The starting design was a 66-residue minibinder that laid two helices against its target, an HTH hxlR-type domain-containing protein.

Starting design: SNDDELQAEAVRIAGRLMNEADELIEEAARESGGISEEDVEIIKNLAYLIIMFSVRRVLKKVREAQ

Target: MNDATQRAPSEAMTRGVSKSKRAEDNCPVRSVISHVGDKWSTLILGSLAEKPYRFGELRRLVPDISQRMLTQTLRDLQRDGYVHRQVFPTKPPSVEYGLTEMGEQLVFSLKYLVEFAIDNHARVVEARARFDRQNV

Modelled complex:
């Protein structure tokens, strides 16, 4: 009796609603923007979009980033699966950071709107002008 | 290489533009008085994404026009 009451209507309803509502409140789009949209993450992702880099190269490429902040940013991006760290058996061993396949897909998605805008702006401006001439 | 130099310049310009965007967005939020800090953060992050992923493309077009 107590177990059924404890699990059935109130607990199941509260758990289901709260967990479902928490999942909805944790929107995937907002989650991505929050995790990769900060200043350092965007500069690092934008850099790695072009090619892999070593730690020192990234630090020189991104002025004003501290060693601690670069370390933390790379760790966070690795944790999310957008960046991978690769060690090469050189002497001494060399380490590079690059985008994963998912990281490349993320960067492609972020670039898509910008490239549309740049590529089609003249067409949009012409369409506006045509509309304005016809609806003066 | 020229691509490496272009990338380095793009990242520097993007960083400066992001700092300027911080100041403009923070000023606008103060003047509005009703924008939450969480919303300000999202707006800044959207601005950073747009800035980073457009600057190299725009800079390349400017250099090719010269």
């Amino acid at each position: 009796m107590n177990d059924a009451t404890q699990r059935a209507p109130s607990e199941a309803m509260t758990r289901g609603v709260s967990k479902s509502k928490r999942a909805e409140d944790n929107c995937p789009v907002r989650s991505v923007i929050s995790h990769v949209g900060d200043k350092w993450s965007t500069l690092i992702l934008g850099s790695l979009a072009e090619k892999p880099y070593r730690f020192g190269e990234l630090r020189r490429l991104v002025p004003d980033i501290s060693q601690r902040m670069l370390t933390q940013t790379l760790r966070d991006l690795q944790r999310d699966g957008y960046v991978h760290r690769q060690v090469f058996p050189t002497k001494p061993p060399s380490v590079e950071y690059g985008l994963t396949e998912m990281g490349e897909q993320l960067v492609f998605s972020l670039k898509y709107l910008v490239e549309f805008a740049i590529d089609n702006h003249a067409r949009v401006v012409e369409a506006r002008a045509r509309f304005d001439r016809q609806n003066v | 290489s020229n691509d490496d130099e272009l990338q380095a310049e793009a990242v520097r310009i993007a960083g400066r533009l992001m700092n300027e965007a911080d100041e403009l967005i923070e000023e606008a939020a103060r003047e509005s008085g009703g924008i939450s800090e969480e919303d300000v953060e999202i707006i800044k992050n959207l601005a950073y994404l747009i800035i980073m992923f457009s600057v190299r493309r725009v800079l390349k077009k400017v250099r090719e026009a010269q």

On binder helix 1, Met18 rested against target Lys39, Thr42 and Leu43, while Asp4 and Asp22 formed salt bridges to target Lys51 and Lys39. Binder helix 2 presented Leu46, Tyr48, Leu49, Met52 and Phe53 to a largely helical surface. All structures and shifts in binding described here were computed, not measured.

## Mutant 1: Gln7Phe

Gln7Phe, placed in the starting design, shifted predicted binding very favorably. On helix 1, glutamine had touched target Glu50 and hydrogen-bonded to the Gly46 backbone. Phenylalanine lay against target Ser47, Glu50, Tyr53 and Leu61, probably burying more nonpolar surface, and binder Arg63 gained a salt bridge to target Glu50. This became the working design.

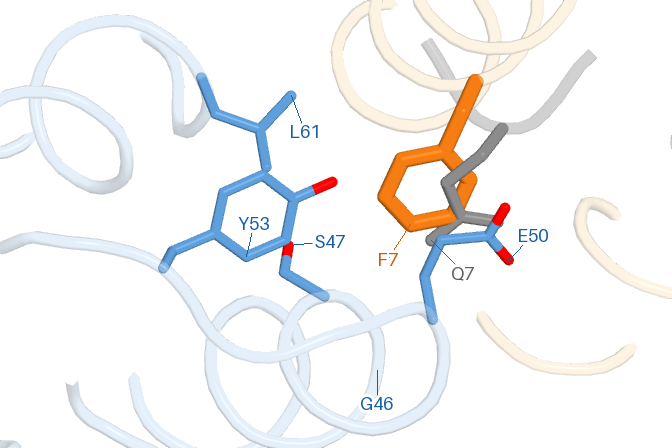
Gln7Phe beside target Glu50, Tyr53 and Leu61, with the old side chain gray, the new one orange and target residues blue. Only one of the repeated predictions is pictured each time, with dashes for its possible hydrogen bonds; the text counts only contacts that most of the models share.

## Mutant 2: Phe53Met

The Phe53Met mutant was predicted to bind less strongly than the working design. On helix 2, both side chains reached target Val107, Leu110, Lys111 and Val114, so the contacts did not explain the loss. A rigid ring may have filled this largely nonpolar patch better.

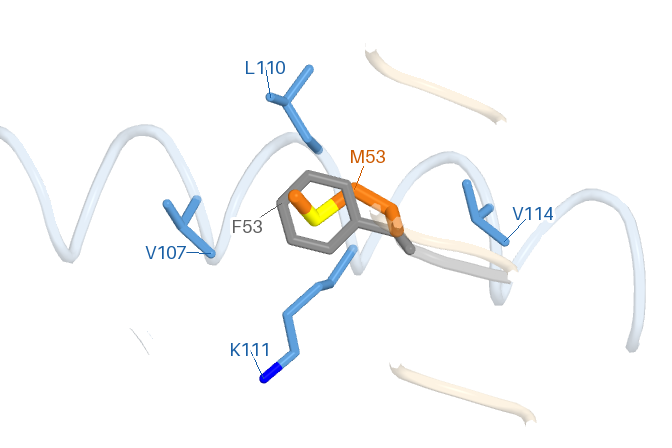
Phe53Met with target Val107, Leu110, Lys111 and Val114.

## Mutant 3: Met52His

With Met52His, the modelled association was much weaker than in the working design. Methionine on helix 2 had touched target Thr42, Leu43 and Gly46. Histidine lost Leu43, and binder Tyr48 lost target Thr42. A polar ring presumably fitted poorly where a flexible, hydrophobic chain had lain.

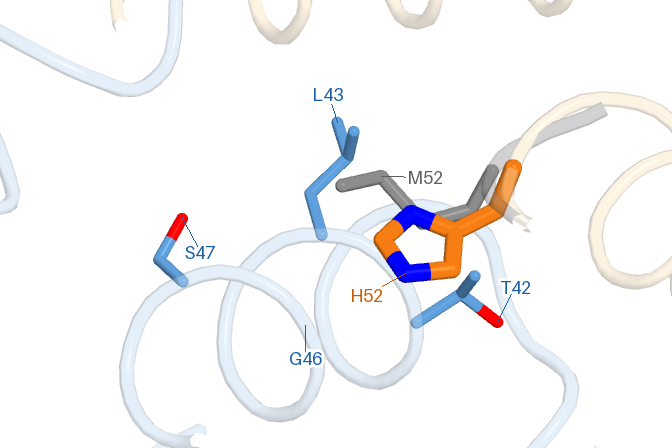
Met52His with target Thr42, Leu43 and Gly46.

## Mutant 4: Arg12Gln + Arg57Tyr

Modelled with the target, Arg12Gln + Arg57Tyr was seemingly a stronger binder. On helix 1, arginine had only grazed target Pro63, whereas glutamine rested against it and hydrogen-bonded to the target Leu61 backbone. On helix 2, tyrosine kept target Ile118, added Glu115 and replaced the salt bridge to Asp119 with a hydrogen bond. This mutant alone could not divide the credit, and both changes were carried forward.

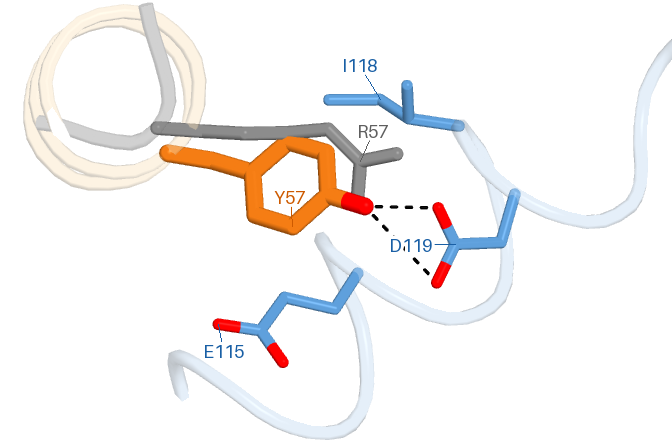
Arg57Tyr with target Glu115, Ile118 and Asp119.

## Mutant 5: Glu23Ser

It would seem that Glu23Ser left predicted affinity about where it was. Neither side chain at this helix 1 position made lasting contact with the target, which likely explained the indifference. The working design kept glutamate.

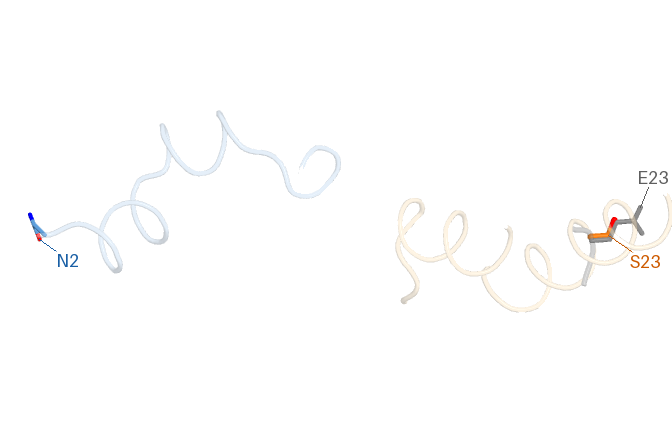
Glu23Ser with target Asn2.

## Mutant 6: Arg56Leu

Arg56Leu, introduced into the working design, greatly improved computed binding. Arginine on helix 2 had touched target Gly46 and Ala49, hydrogen-bonded to the Gly46 backbone and paired with Glu50, but it also sat near the target's positive Lys111. Leucine simply rested on Gly46. Relief from repulsion and from burying a charge may have outweighed the lost polar bonds. The change was kept.

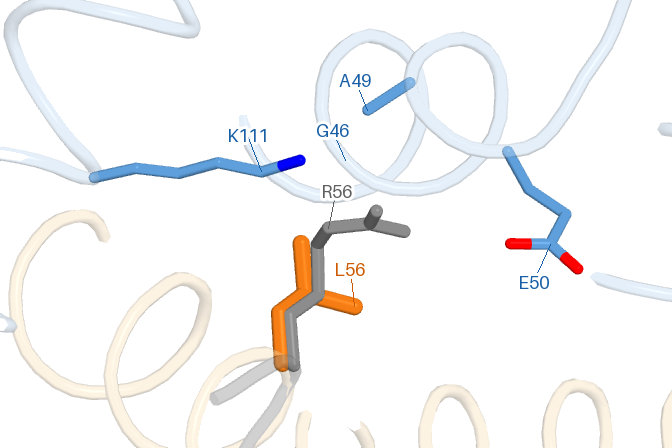
Arg56Leu with target Gly46, Ala49, Glu50 and Lys111.

## Mutant 7: Ala14Glu

The Ala14Glu mutant was predicted to bind less strongly. Alanine on helix 1 had scarcely reached target Leu43. Glutamate lay against it, but binder Phe7, Met52 and Leu56 lost target Tyr53, Leu43 and Gly46, respectively. A larger, charged group apparently disturbed the surrounding nonpolar fit.

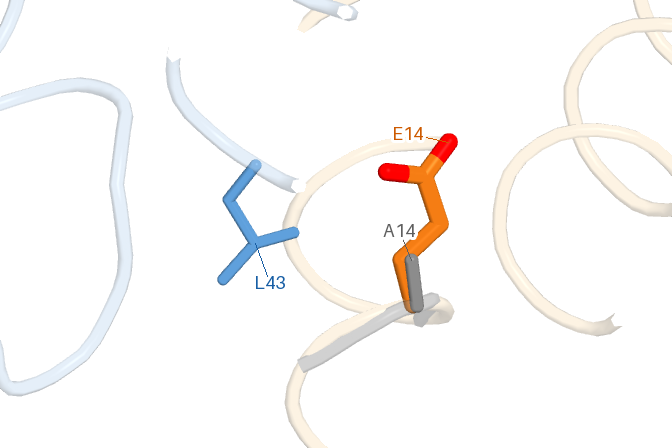
Ala14Glu with target Leu43.

## Mutant 8: Ile42Leu

With Ile42Leu, the computed interaction was about as strong as in the working design. This helix 2 position traded contact with target Arg30 for Ile33, apparently an even exchange between similar side chains. Isoleucine stayed.

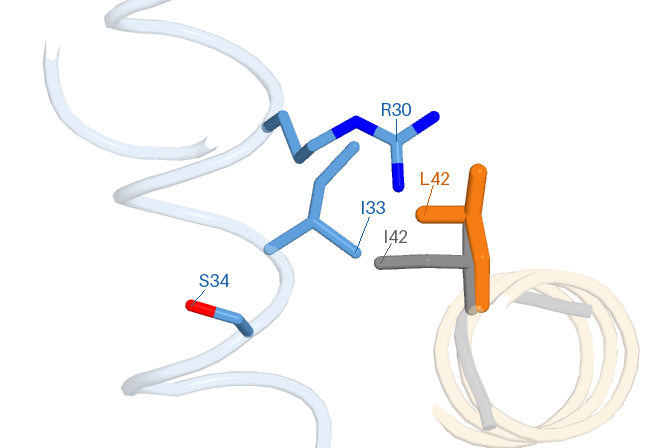
Ile42Leu with target Arg30, Ile33 and Ser34.

## Mutant 9: Phe7Asp

In the modelled complex, Phe7Asp appeared a far weaker binder. Aspartate lost the ring's contacts with target Ser47, Tyr53 and Leu61 and set a negative charge beside Glu50. Binder Val11 also lost its contact with target Leu61. Lost burial and repulsion probably both contributed.

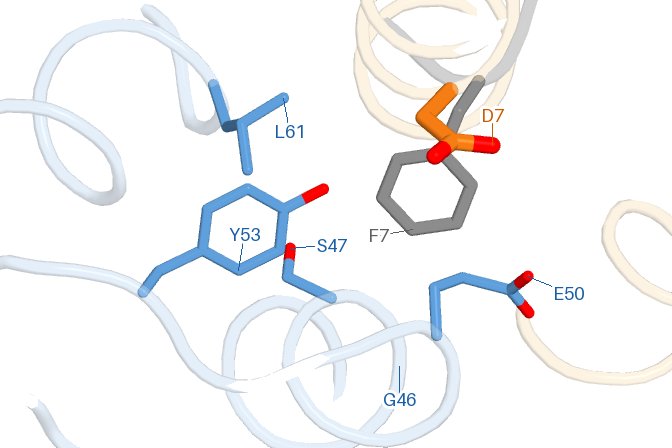
Phe7Asp with target Ser47, Glu50, Tyr53 and Leu61.

## Mutant 10: Leu46Phe

Leu46Phe seemed to leave expected affinity much as it was. On helix 2, the ring met target Ile33 just as leucine had, finding no new partner for its bulk. Binder Gln12 lost its hydrogen bond to target Leu61 without evident cost. Leucine was retained.

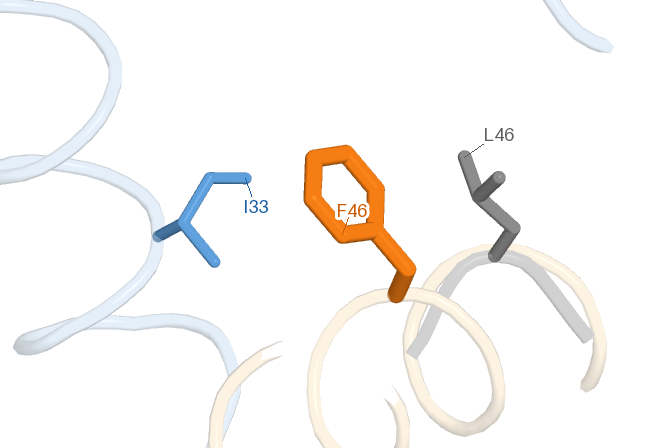
Leu46Phe with target Ile33.

## Mutant 11: Phe7Arg + Leu46Trp

Phe7Arg + Leu46Trp, placed in the working design, shifted predicted binding very unfavorably. Arginine paired with target Glu50 and hydrogen-bonded to Tyr53, but lost Ser47 and Leu61 and approached the positive Lys51. Tryptophan, like leucine, touched target Ile33. Losing the binder's Phe7 ring was a plausible cause, though a penalty from tryptophan could not be excluded.

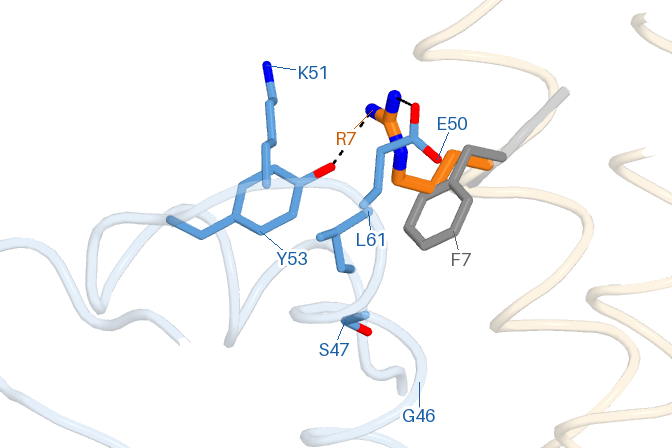
Phe7Arg with target Glu50, Lys51, Tyr53 and Leu61.

## Mutant 12: Ile42Phe

The Ile42Phe mutant was expected to bind about as strongly as the working design. Phenylalanine kept target Arg30 and added Ile33, which binder Leu49 now also touched. The extra contacts brought no evident benefit, and the change was not adopted.

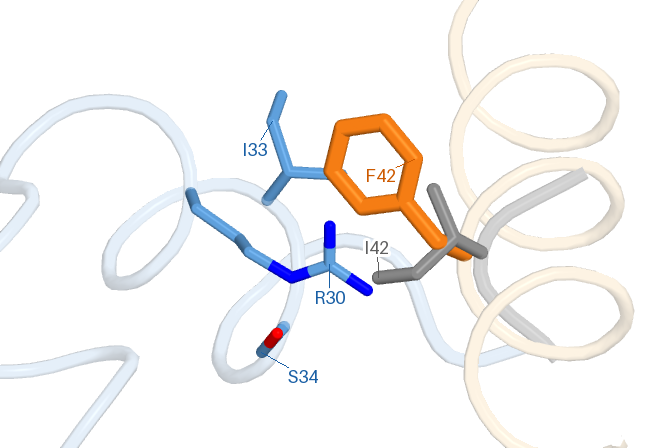
Ile42Phe with target Arg30, Ile33 and Ser34.

## Mutant 13: Asn45Glu + Phe53Gln

With Asn45Glu + Phe53Gln, the predicted hold on the target was far weaker. On helix 2, glutamate stayed against target Gly37 but lacked asparagine's hydrogen bond to the Ile33 backbone. Glutamine lost target Val107 and placed a polar amide beside Leu110 and Val114. Binder Lys60 also came near the like-charged target Lys111. Either change, or both, could have been responsible.

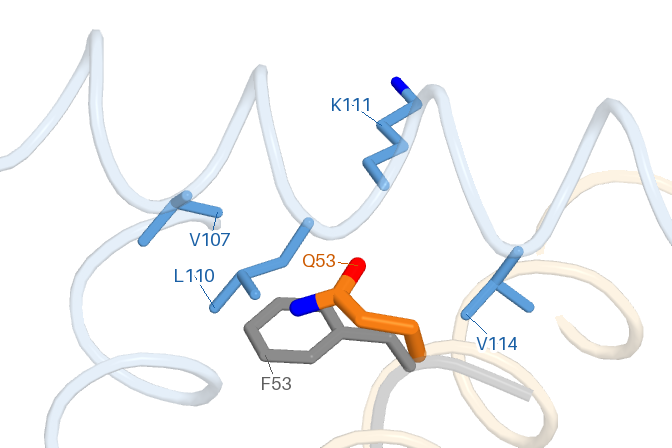
Phe53Gln with target Val107, Leu110, Lys111 and Val114.

## Mutant 14: Gln12Met

Modelled in the complex, Gln12Met was seemingly little different as a binder. Methionine gave up the hydrogen bond to target Leu61 and only brushed Pro63, while binder Val11 gained target Val62. Glutamine stayed, though its contacts appeared dispensable.

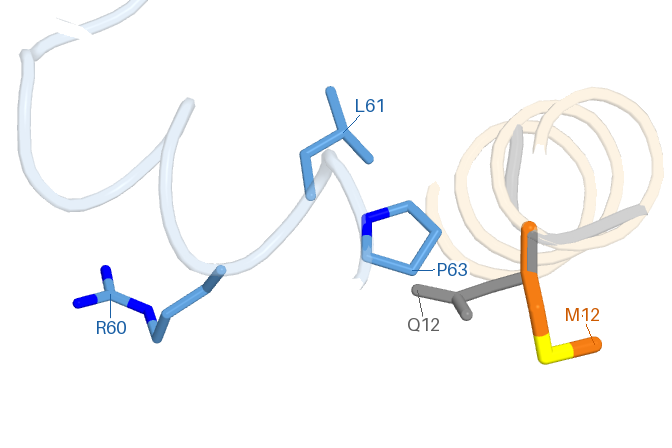
Gln12Met with target Arg60, Leu61 and Pro63.

## Mutant 15: Asp22Glu

Asp22Glu appeared to leave computed affinity essentially unchanged. Either acid on helix 1 formed the salt bridge to target Lys39, whose flexible chain presumably accommodated the difference in length. Aspartate was retained.

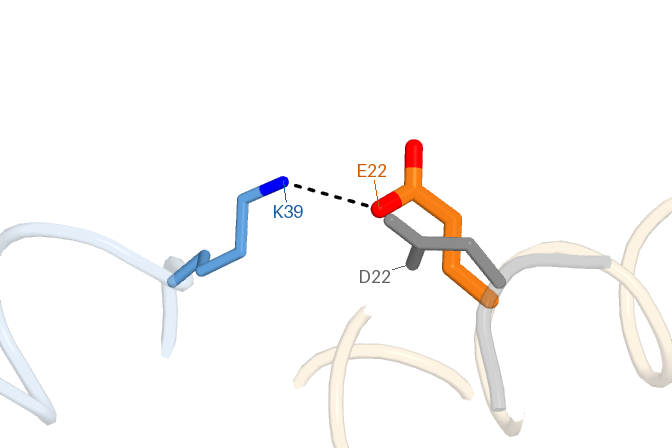
Asp22Glu with target Lys39.

## Mutant 16: Ile42Ala

Ile42Ala, made in the working design, moved predicted binding unfavorably. Alanine no longer reached target Arg30, and binder Asn45 lost its hydrogen bond to the target Ile33 backbone. Since leucine and phenylalanine had been tolerated, the position seemed to need nonpolar bulk more than a particular shape.

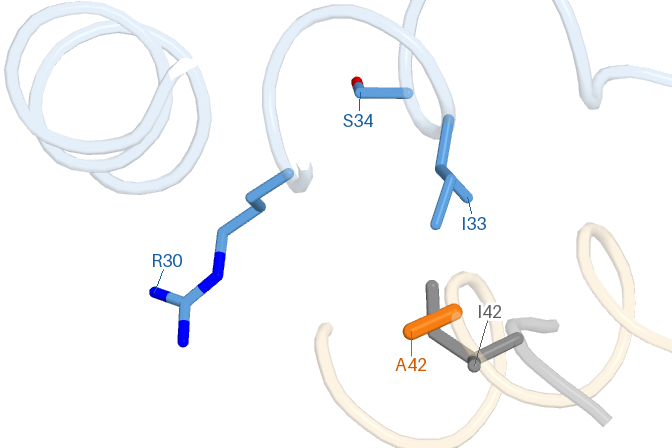
Ile42Ala with target Arg30, Ile33 and Ser34.

## Mutant 17: Tyr57Arg

The Tyr57Arg mutant was expected to bind much less strongly. Arginine kept target Ile118 and regained the salt bridge to Asp119, but lacked the ring's contact with Glu115, and binder Lys60 lost its salt bridge to that glutamate. Because binder Gln12 remained, this reversal isolated the value of tyrosine, which probably lay in its broad, flat surface.

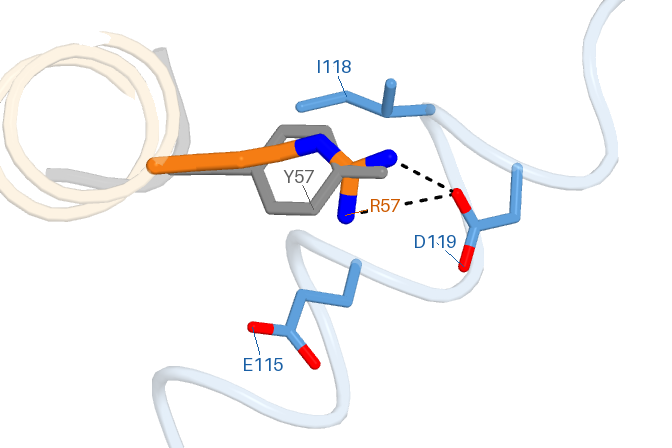
Tyr57Arg with target Glu115, Ile118 and Asp119.

## Mutant 18: Gly15Thr + Tyr57Arg

With Gly15Thr + Tyr57Arg, modelled binding was far weaker than in the working design. Threonine on helix 1 settled against target Leu43 and Pro63, which glycine had hardly reached. Arginine touched target Glu115 and Ile118 and exchanged tyrosine's hydrogen bond to Asp119 for a salt bridge. Given the previous mutant, losing tyrosine could account for the drop, and threonine did not rescue it.

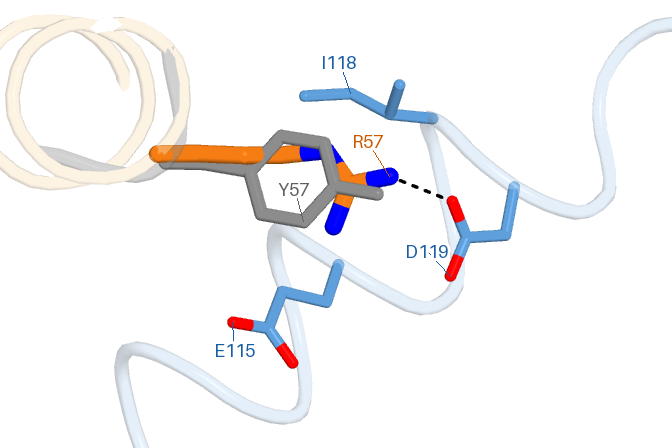
Tyr57Arg in the double mutant, with target Glu115, Ile118 and Asp119.

## The final design

The best design overall was mutant 6, carrying Gln7Phe + Arg12Gln + Arg56Leu + Arg57Tyr, with predicted binding far better than that of the start.

Final design: SNDDELFAEAVQIAGRLMNEADELIEEAARESGGISEEDVEIIKNLAYLIIMFSVLYVLKKVREAQ

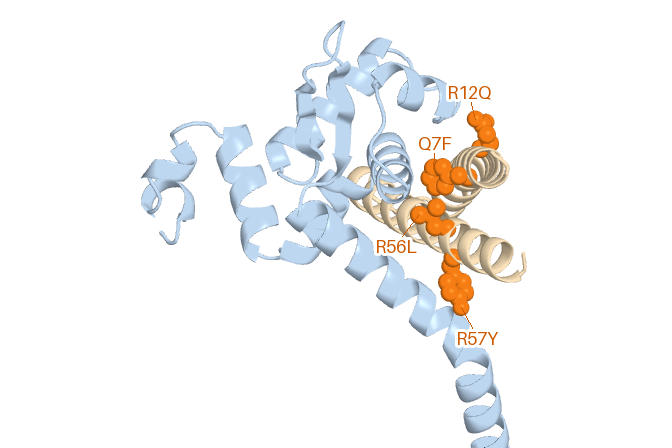
The final complex, with the target pale blue, the binder pale orange and side chains that differ from the start as orange spheres.

The predictions favored aromatic rings at three binder positions: Phe7 against target Tyr53 and Leu61, Phe53 against target Val107, Leu110 and Val114, and Tyr57 across target Glu115, Ile118 and Asp119. Near target Gly46 they favored the binder's nonpolar Met52 and Leu56, and at binder position 42 a sizeable hydrophobic side chain. Binder position 22 accepted either acid, 46 leucine or phenylalanine, 12 glutamine or methionine, and 23 glutamate or serine.

The predictions argued against shrinking binder position 42 to alanine, placing histidine at 52 or glutamate at 14, and giving up any of the three rings. They also disfavored the charged side chains tried at 7, 56 and 57, where uncharged residues that fitted the surface were preferred even when arginine could form a salt bridge.